Designing a nanobody against a QdtA cupin domain protein

Our target was a sugar 3,4-ketoisomerase QdtA cupin domain-containing protein from Bacteroidota, or possibly one domain of it. The site was a patch of loops and neighbouring strands.

The target sequence: MNTMVRITPLDPVGNDERGYTCEYFHERMGRHLVIFRKAGTISGNHYHKGLSLTKSPEILILLSGQATLRYGNIQEPKIASIDIIVPSKIEIDAYVWHEIVTITDCTFIELGSLSEHAADTFRV

The starting binder, a nanobody of 117 residues: QVQLQESGGGLVQPGGSLRLSCAASGSTSGLNIMGWYRQAPGKQRELVAAISSGGITNYADSVKGRFTISRDNAKNTVYLQMNSLKPEDTAVYYCTAVSFRRAAEYWGQGTQVTVSS

Structure prediction before any mutation:
């Protein structure tokens, strides 16, 4: 069990020669972000304090591509890394430093608004 | 890159004290957290103590009240004062540091602490 981050693969509810269909469940209403990132880029290098409910935890869905999540509690001298299986839900707790390194072009959804993100983003 | 150099290890009798030092050199700006891990033979490495650049500390339960971590940010040096040493404190002690900006953790080569009659 990982108490800082959780990566949950989305199981296909449909799969045939055209591809697959997956579901995710959430109760977060309002604005969400659709995010594209080019291969070889780094996003994040920050943490959140949980001032917004959408950052306690932060939730991202990796829809396509290959990416690595680097993370660590801001009070511990340790950084961990995990390759994200696509498609997956990614949960990141408050006070966890994190960044995402894309290996290929990637598309994400973030379950939260840009204003909530901007209001609750801090560098260590 | 960052190089970590430990000093201060050695042989001490039970109940004795040692002070470990670890100096960071190289690209040392932005070392957010420095600290100490230890590893006894046949065991996994375990966190002993950590200190942030702002002075917030974290200790393993087994050393609370006996060990004190401190840090000189200007010298990029971390210290571990180890009092009331016990045979179970015998281990190689590794200095560690993290820069979140660089997404990097750094490790020293380790210094032996032996607590024995």
């Amino acid at each position: 069990m990982n108490t800082m981050v959780r990566i949950t693969p989305l199981d296909p509810v449909g799969n045939d020669e055209r591809g697959y269909t997956c579901e995710y469940f959430h109760e977060r209403m309002g604005r969400h972000l659709v995010i594209f990132r080019k291969a070889g880029t780094i996003s994040g290098n920050h943490y959140h304090k949980g001032l917004s409910l959408t950052k306690s935890p932060e939730i991202l869905i990796l829809l396509s591509g290959q990416a690595t999540l680097r993370y660590g509690n801001i009070q511990e001298p340790k950084i961990a890394s995990i390759d994200i299986i696509v498609p997956s839900k990614i949960e990141i707790d408050a006070y966890v430093w994190h960044e995402i390194v894309t290996i290929t072009d990637c598309t994400f959804i973030e379950l939260g608004s840009l204003s909530e993100h901007a209001a609750d983003t801090f560098r260590v | 890159q960052v190089q970590l150099q430990e000093s201060g290890g050695g042989l001490v009798q039970p109940g004795g004290s040692l002070r470990l030092s670890c100096a960071a050199s190289g690209s040392t700006s932005g070392l957010n957290i420095m600290g100490w891990y230890r590893q006894a033979p046949g065991k996994q490495r375990e966190l002993v103590a950590a200190i942030s650049s702002g002075g917030i500390t974290n200790y393993a339960d087994s050393v609370k009240g006996r060990f004190t971590i401190s840090r000189d940010n200007a010298k990029n040096t971390v210290y571990l004062q180890m009092n009331s040493l016990k045979p179970e404190d015998t281990a190689v002690y590794y200095c560690t540091a993290v820069s979140f900006r660089r997404a990097a953790e750094y490790w020293g080569q380790g210094t032996q602490v032996t607590v024995s009659s």

All the structures and binding outcomes here were computed, and none was measured. Residues are numbered sequentially along each chain, not by an antibody scheme.

The site centred on the target loop from I74 to I79, together with target W97 and V124. At the start, binder I33, Y37, L47, A50 and V98 gathered around target P77, while F100, in the binder's CDR3, lay against a hydrophobic patch. Each round made several mutations in the running best binder.

Round 1 combined I33H, F100L and A104Y. In CDR1, I33 had rested along target I74 through P77. F100 had met target I74, I79, W97 and V124, and A104, also in CDR3, had grazed target I79. My read on the prediction: probably a loss in affinity. The variant could not be placed reliably, so I can only infer that a polar histidine or a smaller leucine suited these surfaces less well. The starting design stayed.

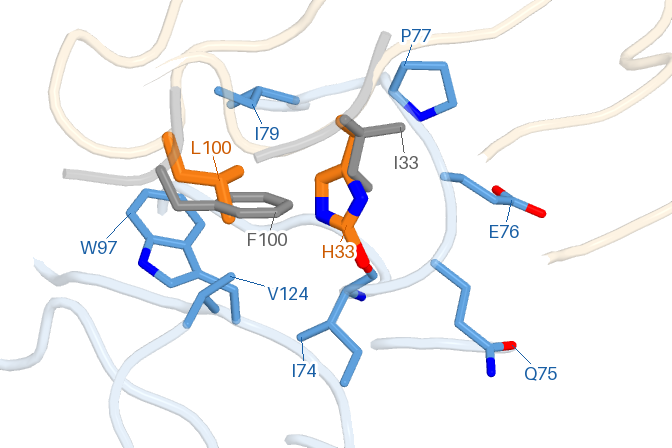
Binder mutations F100L and I33H, with old side chains gray, new ones orange, and target residues including I74, P77 and W97 blue. Throughout, dashed lines are the polar contacts of just the one model drawn; the text counts only contacts that most of the models share.

Round 2 paired I33V with S52T. I33 had lain along the target loop, while S52, in CDR2, had no lasting contact. As for this pair, the binder was predicted to hold the target far more tightly, and it became the running best. V33 kept target Q75, E76 and P77 but let go of I74, T52 reached target Q75, and binder L47 left target P77. Removing a methyl group at 33 may have eased crowding, and adding one at 52 may have supplied packing, but the two effects were not separated.

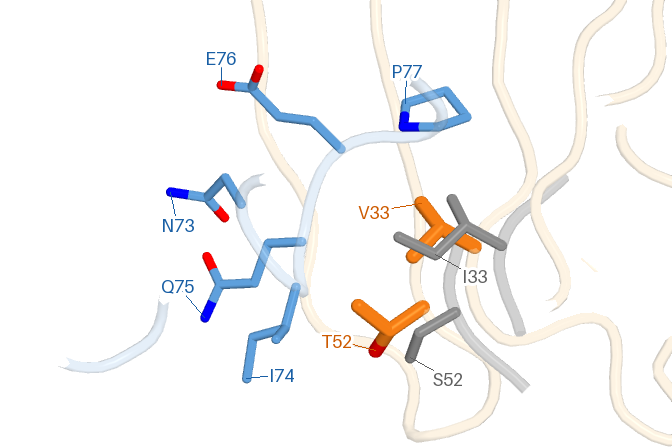
Binder mutations I33V and S52T beside target N73 through P77.

Round 3 tried F100P and A104V. F100 had covered the hydrophobic patch, and A104 had just reached target I79. In the model, this variant seemed to bind far less strongly than the running best. No dependable pose emerged. Proline lacks the aromatic face of phenylalanine and restricts the backbone, so it may have both uncovered the patch and bent CDR3.

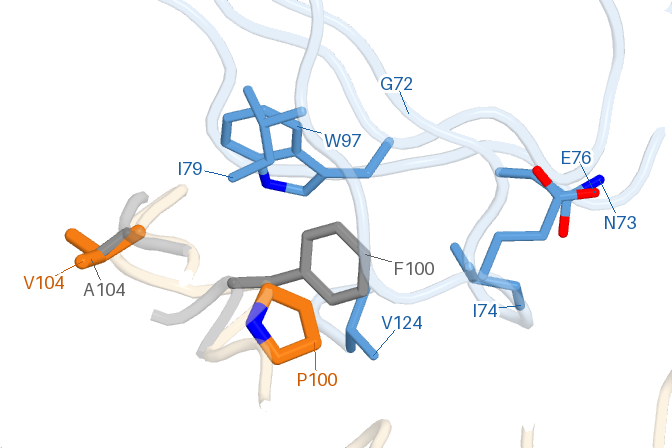
Binder mutations F100P and A104V, laid onto the earlier design's pose, with target I74, I79, W97 and V124.

Round 4 brought V33F and F100M. V33 had sat against target Q75, E76 and P77, and F100 against target I74, I79, W97 and V124. Predicted binding after these mutations: sharply reduced. The model settled on no clear arrangement. Perhaps a ring was too bulky at 33, or flexible methionine was a poor substitute for a flat ring at 100.

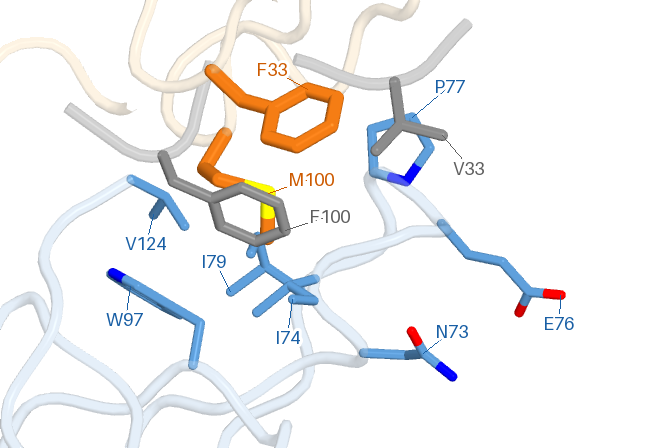
Binder mutations F100M and V33F with target I74, P77, I79, W97 and V124.

Round 5 made T52L and A104F. T52 had leaned on target Q75, and A104 had brushed target I79. Here I read the computed result as a probable loss in affinity. L52 still met target Q75 and F104 still only skimmed target I79, while binder V33 lost its contact with Q75. The added bulk gained no new partners, and leucine may have disturbed the fit around that glutamine.

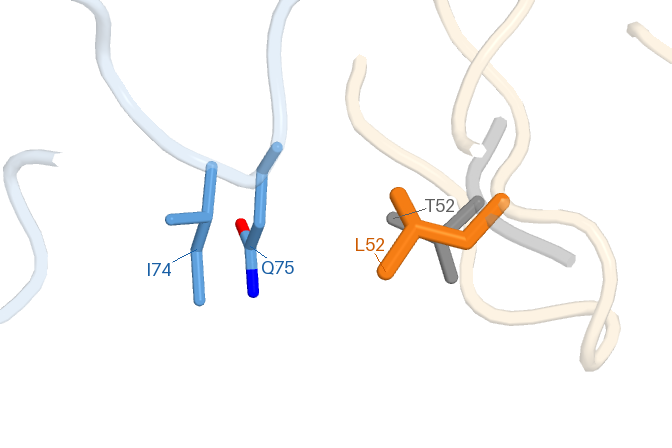
Binder mutation T52L beside target I74 and Q75.

Round 6 combined S29F, N32D and F100D. In CDR1, S29 had no regular partner, while N32 had touched target V124 and hydrogen-bonded to its backbone. F100 had occupied the hydrophobic patch. With these changes, the binder was predicted to hold the target far more loosely. Its placement was uncertain, but burying a carboxylate among nonpolar side chains is costly, which made D100 a plausible culprit.

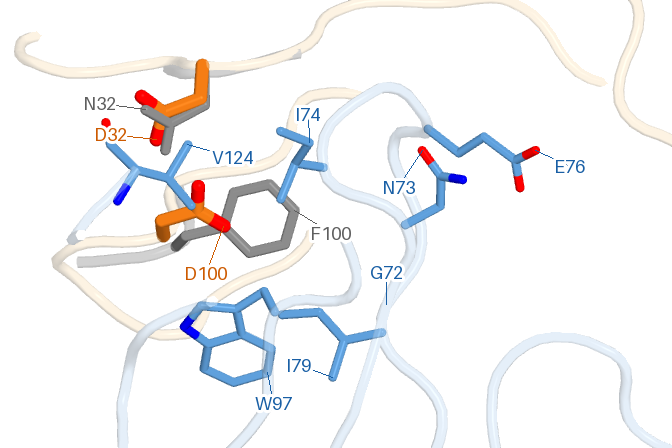
Binder mutations F100D and N32D, overlaid on the earlier design's pose, with target I74, I79, W97 and V124.

Round 7 paired N32S with T96S. N32 had held target V124, and T96, at the base of CDR3, had rested on target P77. It seemed from the prediction that this variant bound more strongly than the running best, so both mutations were carried forward. S32 now hardly reached target V124, while S96 stayed against target P77 and added a hydrogen bond to its backbone. Losing threonine's methyl may have let the hydroxyl turn toward the loop, although N32S could also have contributed.

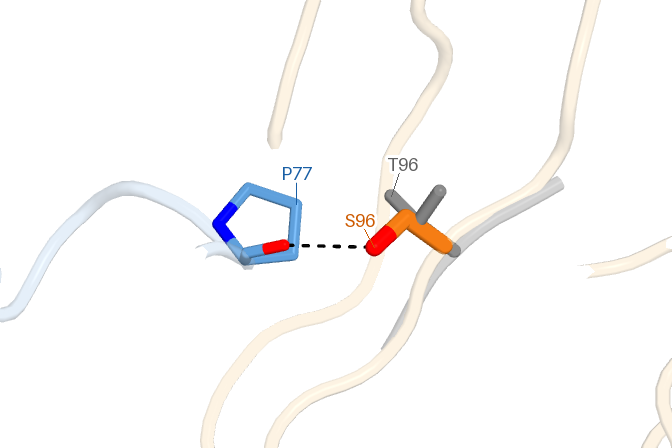
Binder mutation T96S beside target P77.

Round 8 tried V33I and N58S. V33 had contacted target Q75, E76 and P77, and N58, in CDR2, had lightly touched the first two. Modelled binding after the pair: greatly reduced. I33 regained target I74, and S58 kept only a faint contact with target Q75. Taken with round 2, this suggested that isoleucine was a little too large here. Touching more of the target need not mean fitting it better.

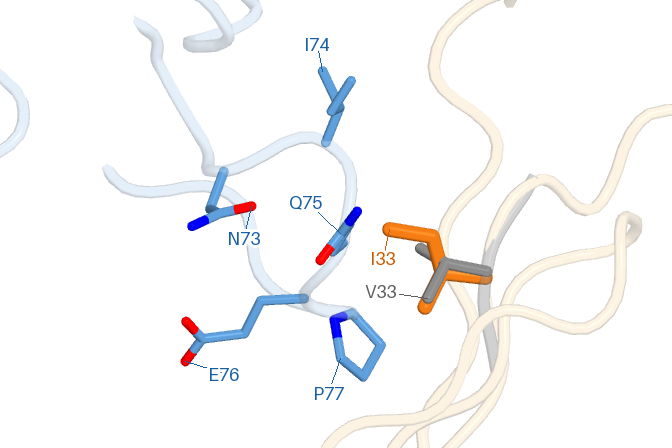
Binder mutation V33I beside target N73 through P77.

Round 9 made F100L and A103V. F100 had been lying against target I74, W97 and V124. A103, also in CDR3, had touched target W97 while its backbone hydrogen-bonded to target R70. My reading of the model: probably a large loss in affinity. There was no trustworthy pose to inspect. Both positions bordered the same tryptophan, so shrinking one and branching the other may have spoiled that fit.

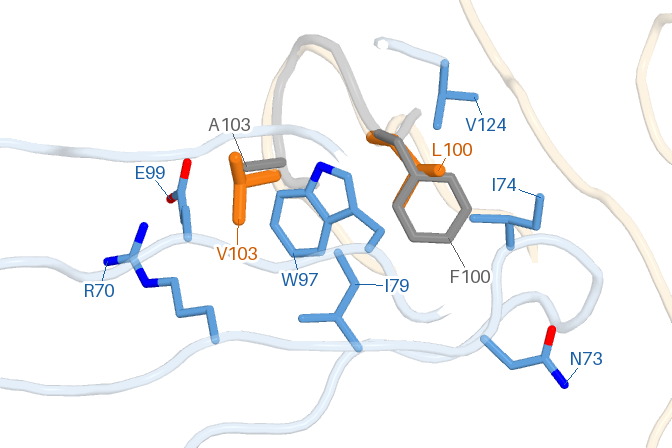
Binder mutations F100L and A103V with target R70, I74, W97 and V124.

Round 10 combined V33I and S96T. V33 had lined target Q75 through P77, and S96 had bonded to the backbone of that proline. For this pair, the prediction was much looser binding. I33 again reached target I74, and T96 kept its packing but lost the hydrogen bond. In the framework, binder L47 picked up target P77 and binder Y37 lost target K78. Two extra methyl groups apparently changed how the loop was seated.

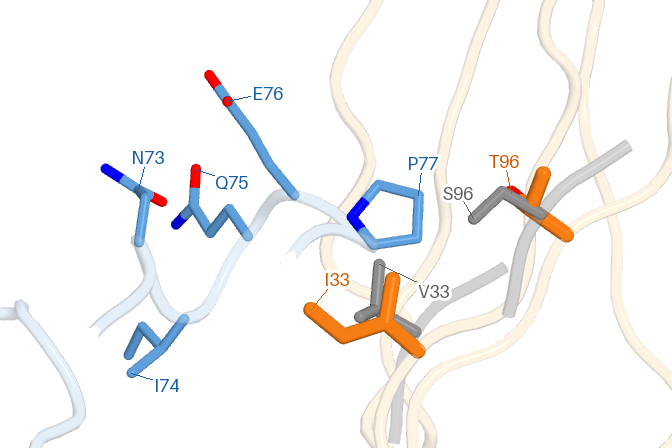
Binder mutations V33I and S96T with target N73 through P77.

Round 11 tried S96L and F100L. S96 had hydrogen-bonded to target P77, and F100 had met target I74, W97 and V124. This variant appeared, as computed, to bind far less strongly than the running best. Its contacts could not be assigned with confidence. Leucine has neither serine's hydroxyl nor phenylalanine's ring, so both parts of the interface may have suffered.

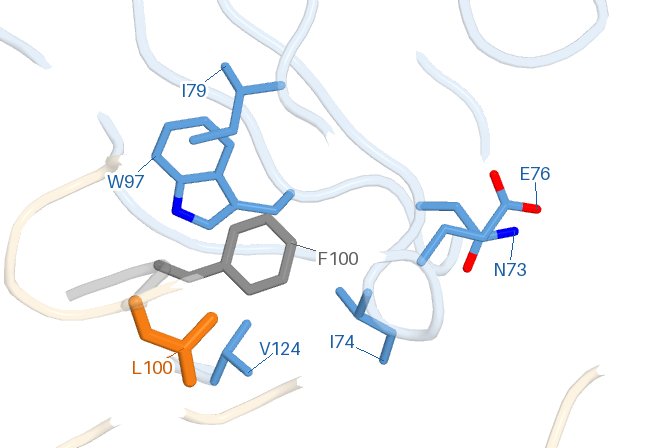
Binder mutation F100L, placed on the earlier design's pose, with target I74, I79, W97 and V124.

Round 12 brought S96T, A103G and E105A, all in CDR3. S96 and E105 had bonded to the backbones of target P77 and I79, respectively, and A103 had engaged target R70 and W97. Expected binding after these mutations: reduced. T96 lost the hydrogen bond, G103 kept target R70 but left W97, and A105 only grazed target I79. A new bond from binder R101 to the backbone of target V124 apparently did not make up for those losses.

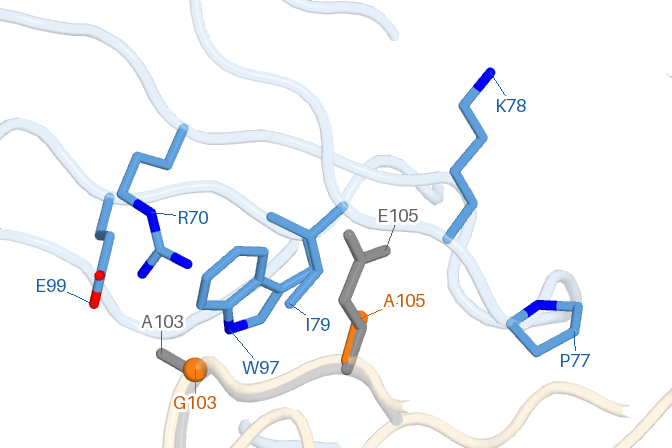
Binder mutations A103G and E105A with target R70, I79 and W97.

Round 13 made T52R and S96R. T52 had rested on target Q75, and S96 had sat against target P77 and bonded to it. My take on the prediction: probably a steep drop in affinity. The model gave no convincing placement. Long, charged arginines were likely hard to accommodate where short side chains had met the loop.

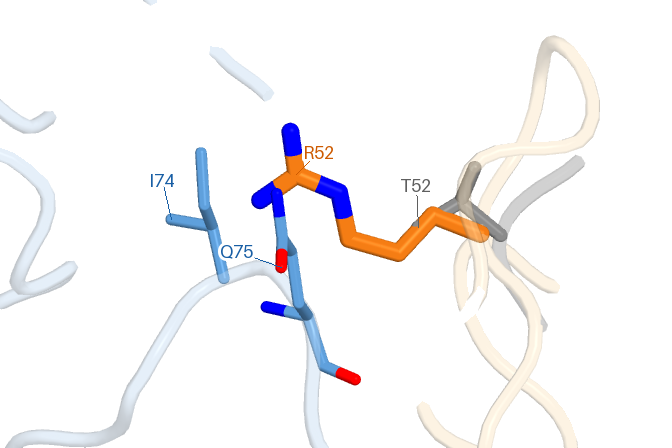
Binder mutation T52R, laid onto the earlier design's pose, beside target I74 and Q75.

Round 14 paired V33R with V98M. V33 had covered target Q75 through P77, and V98, in CDR3, had covered target P77 through I79. With this pair, the binder was modelled as holding the target far more loosely. No reliable pose was found. The two valines had flanked the proline, and longer side chains may have left it too little room.

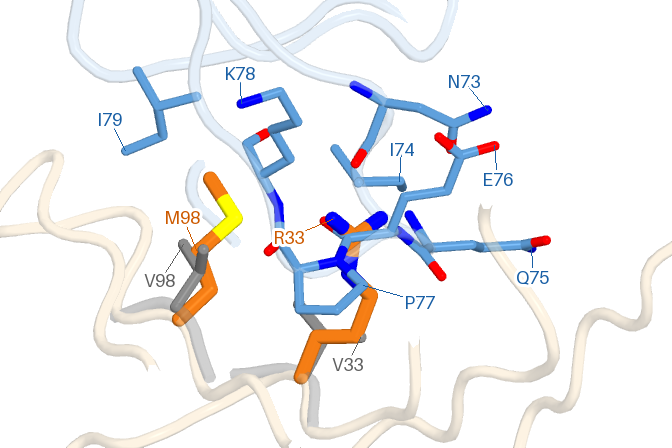
Binder mutations V33R and V98M, overlaid on the earlier design's pose, with target N73 through I79.

Round 15 combined M34K, S99N and E105A. M34, in CDR1, had brushed target P77. In CDR3, S99 had no stable contact, and E105 had bonded to the backbone of target I79. It seemed that this variant bound more strongly in the model, and it became the running best. A105 traded the hydrogen bond for packing against target I79, while K34 remained marginal and N99 still had no steady partner. Binder F100 gained a backbone hydrogen bond to target W97, and binder W107 met target K78. CDR3 may have settled differently, but the contacts did not reveal which mutation mattered, and E105A had also been part of the loss in round 12.

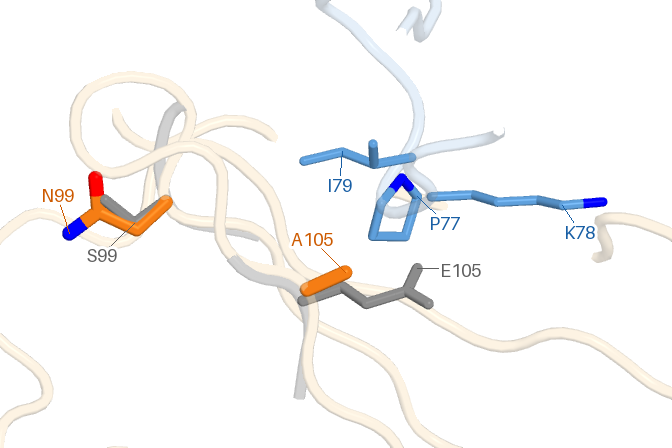
Binder mutations E105A and S99N with target P77, K78 and I79.

Round 16 tried V33F and N58Q. V33 had lain against target Q75, E76 and P77, and N58 had skimmed the first two. Computed binding after these changes: much reduced. The pose was again unresolved. As in round 4, I suspected crowding by phenylalanine, this time with binder F100 still in place.

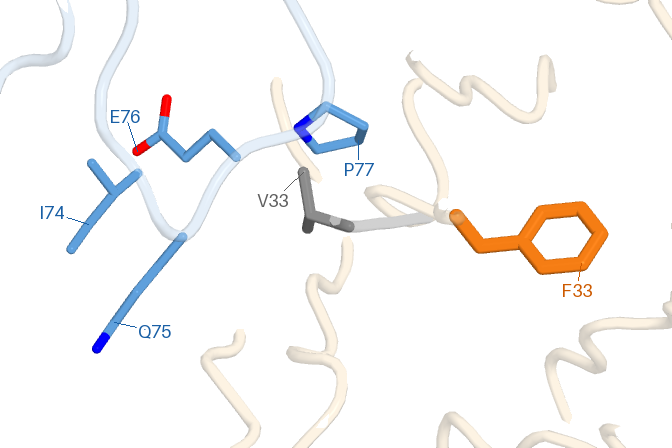
Binder mutation V33F, placed on the earlier design's pose, beside target I74 through P77.

Round 17 brought V33R, I56S and A103M. V33 had lined the target loop, I56 in CDR2 had grazed target Q75, and A103 had contacted target R70 and W97. My read on this prediction: probably a large loss in affinity. With no secure pose, I could only infer that arginine crowded the loop, or that methionine was too long beside the tryptophan.

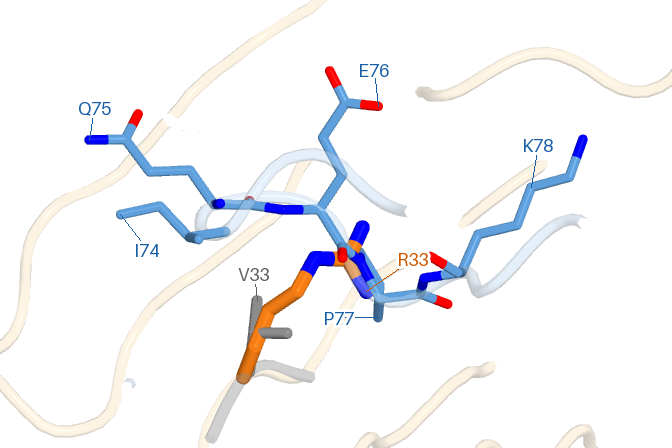
Binder mutation V33R, laid onto the earlier design's pose, beside target I74 through K78.

The overall best was therefore the design from round 15, carrying N32S, I33V, M34K, S52T, T96S, S99N and E105A. It was predicted to bind far better than the start, and its interface was modelled with confidence.

Its sequence: QVQLQESGGGLVQPGGSLRLSCAASGSTSGLSVKGWYRQAPGKQRELVAAITSGGITNYADSVKGRFTISRDNAKNTVYLQMNSLKPEDTAVYYCSAVNFRRAAAYWGQGTQVTVSS

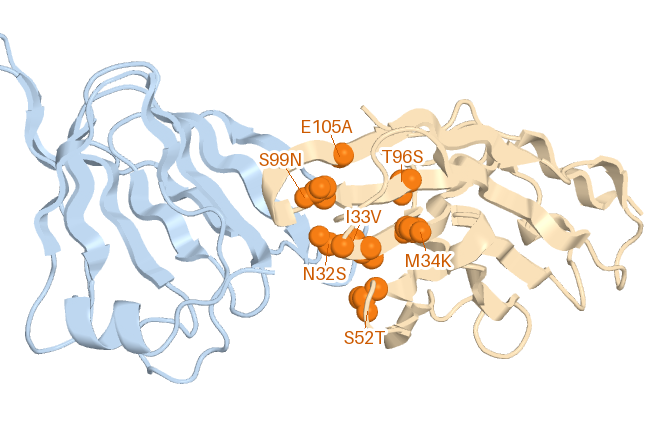
The whole final complex, with the target pale blue, the binder pale orange, and side chains that differ from the start as orange spheres.

So what did this target want? Along its loop, the predictions favored compact binder side chains: valines at 33 and 98 flanking target P77, threonine at 52 against target Q75, and serine at 96 bonding to the proline's backbone. Binder Y37, L47, A50, A105 and W107 completed that surface. At the hydrophobic patch, they favored an aromatic F100 and a small A103 against target W97, with the binder's backbone at 100, 101 and 103 bonding to target W97, N45 and R70, respectively.

The predictions went against anything tried at 33 that was larger than valine, long side chains at 52, and every replacement of S96, F100 or A103. Extra bulk at 98 or 104 also appeared only in losing variants. Because mutations always came in groups, these preferences remained inferences, best supported where they recurred, at 33, 96 and 100. Taken together, the predictions favored keeping the aromatic ring on the patch and leaving the target's loop room to settle among small side chains.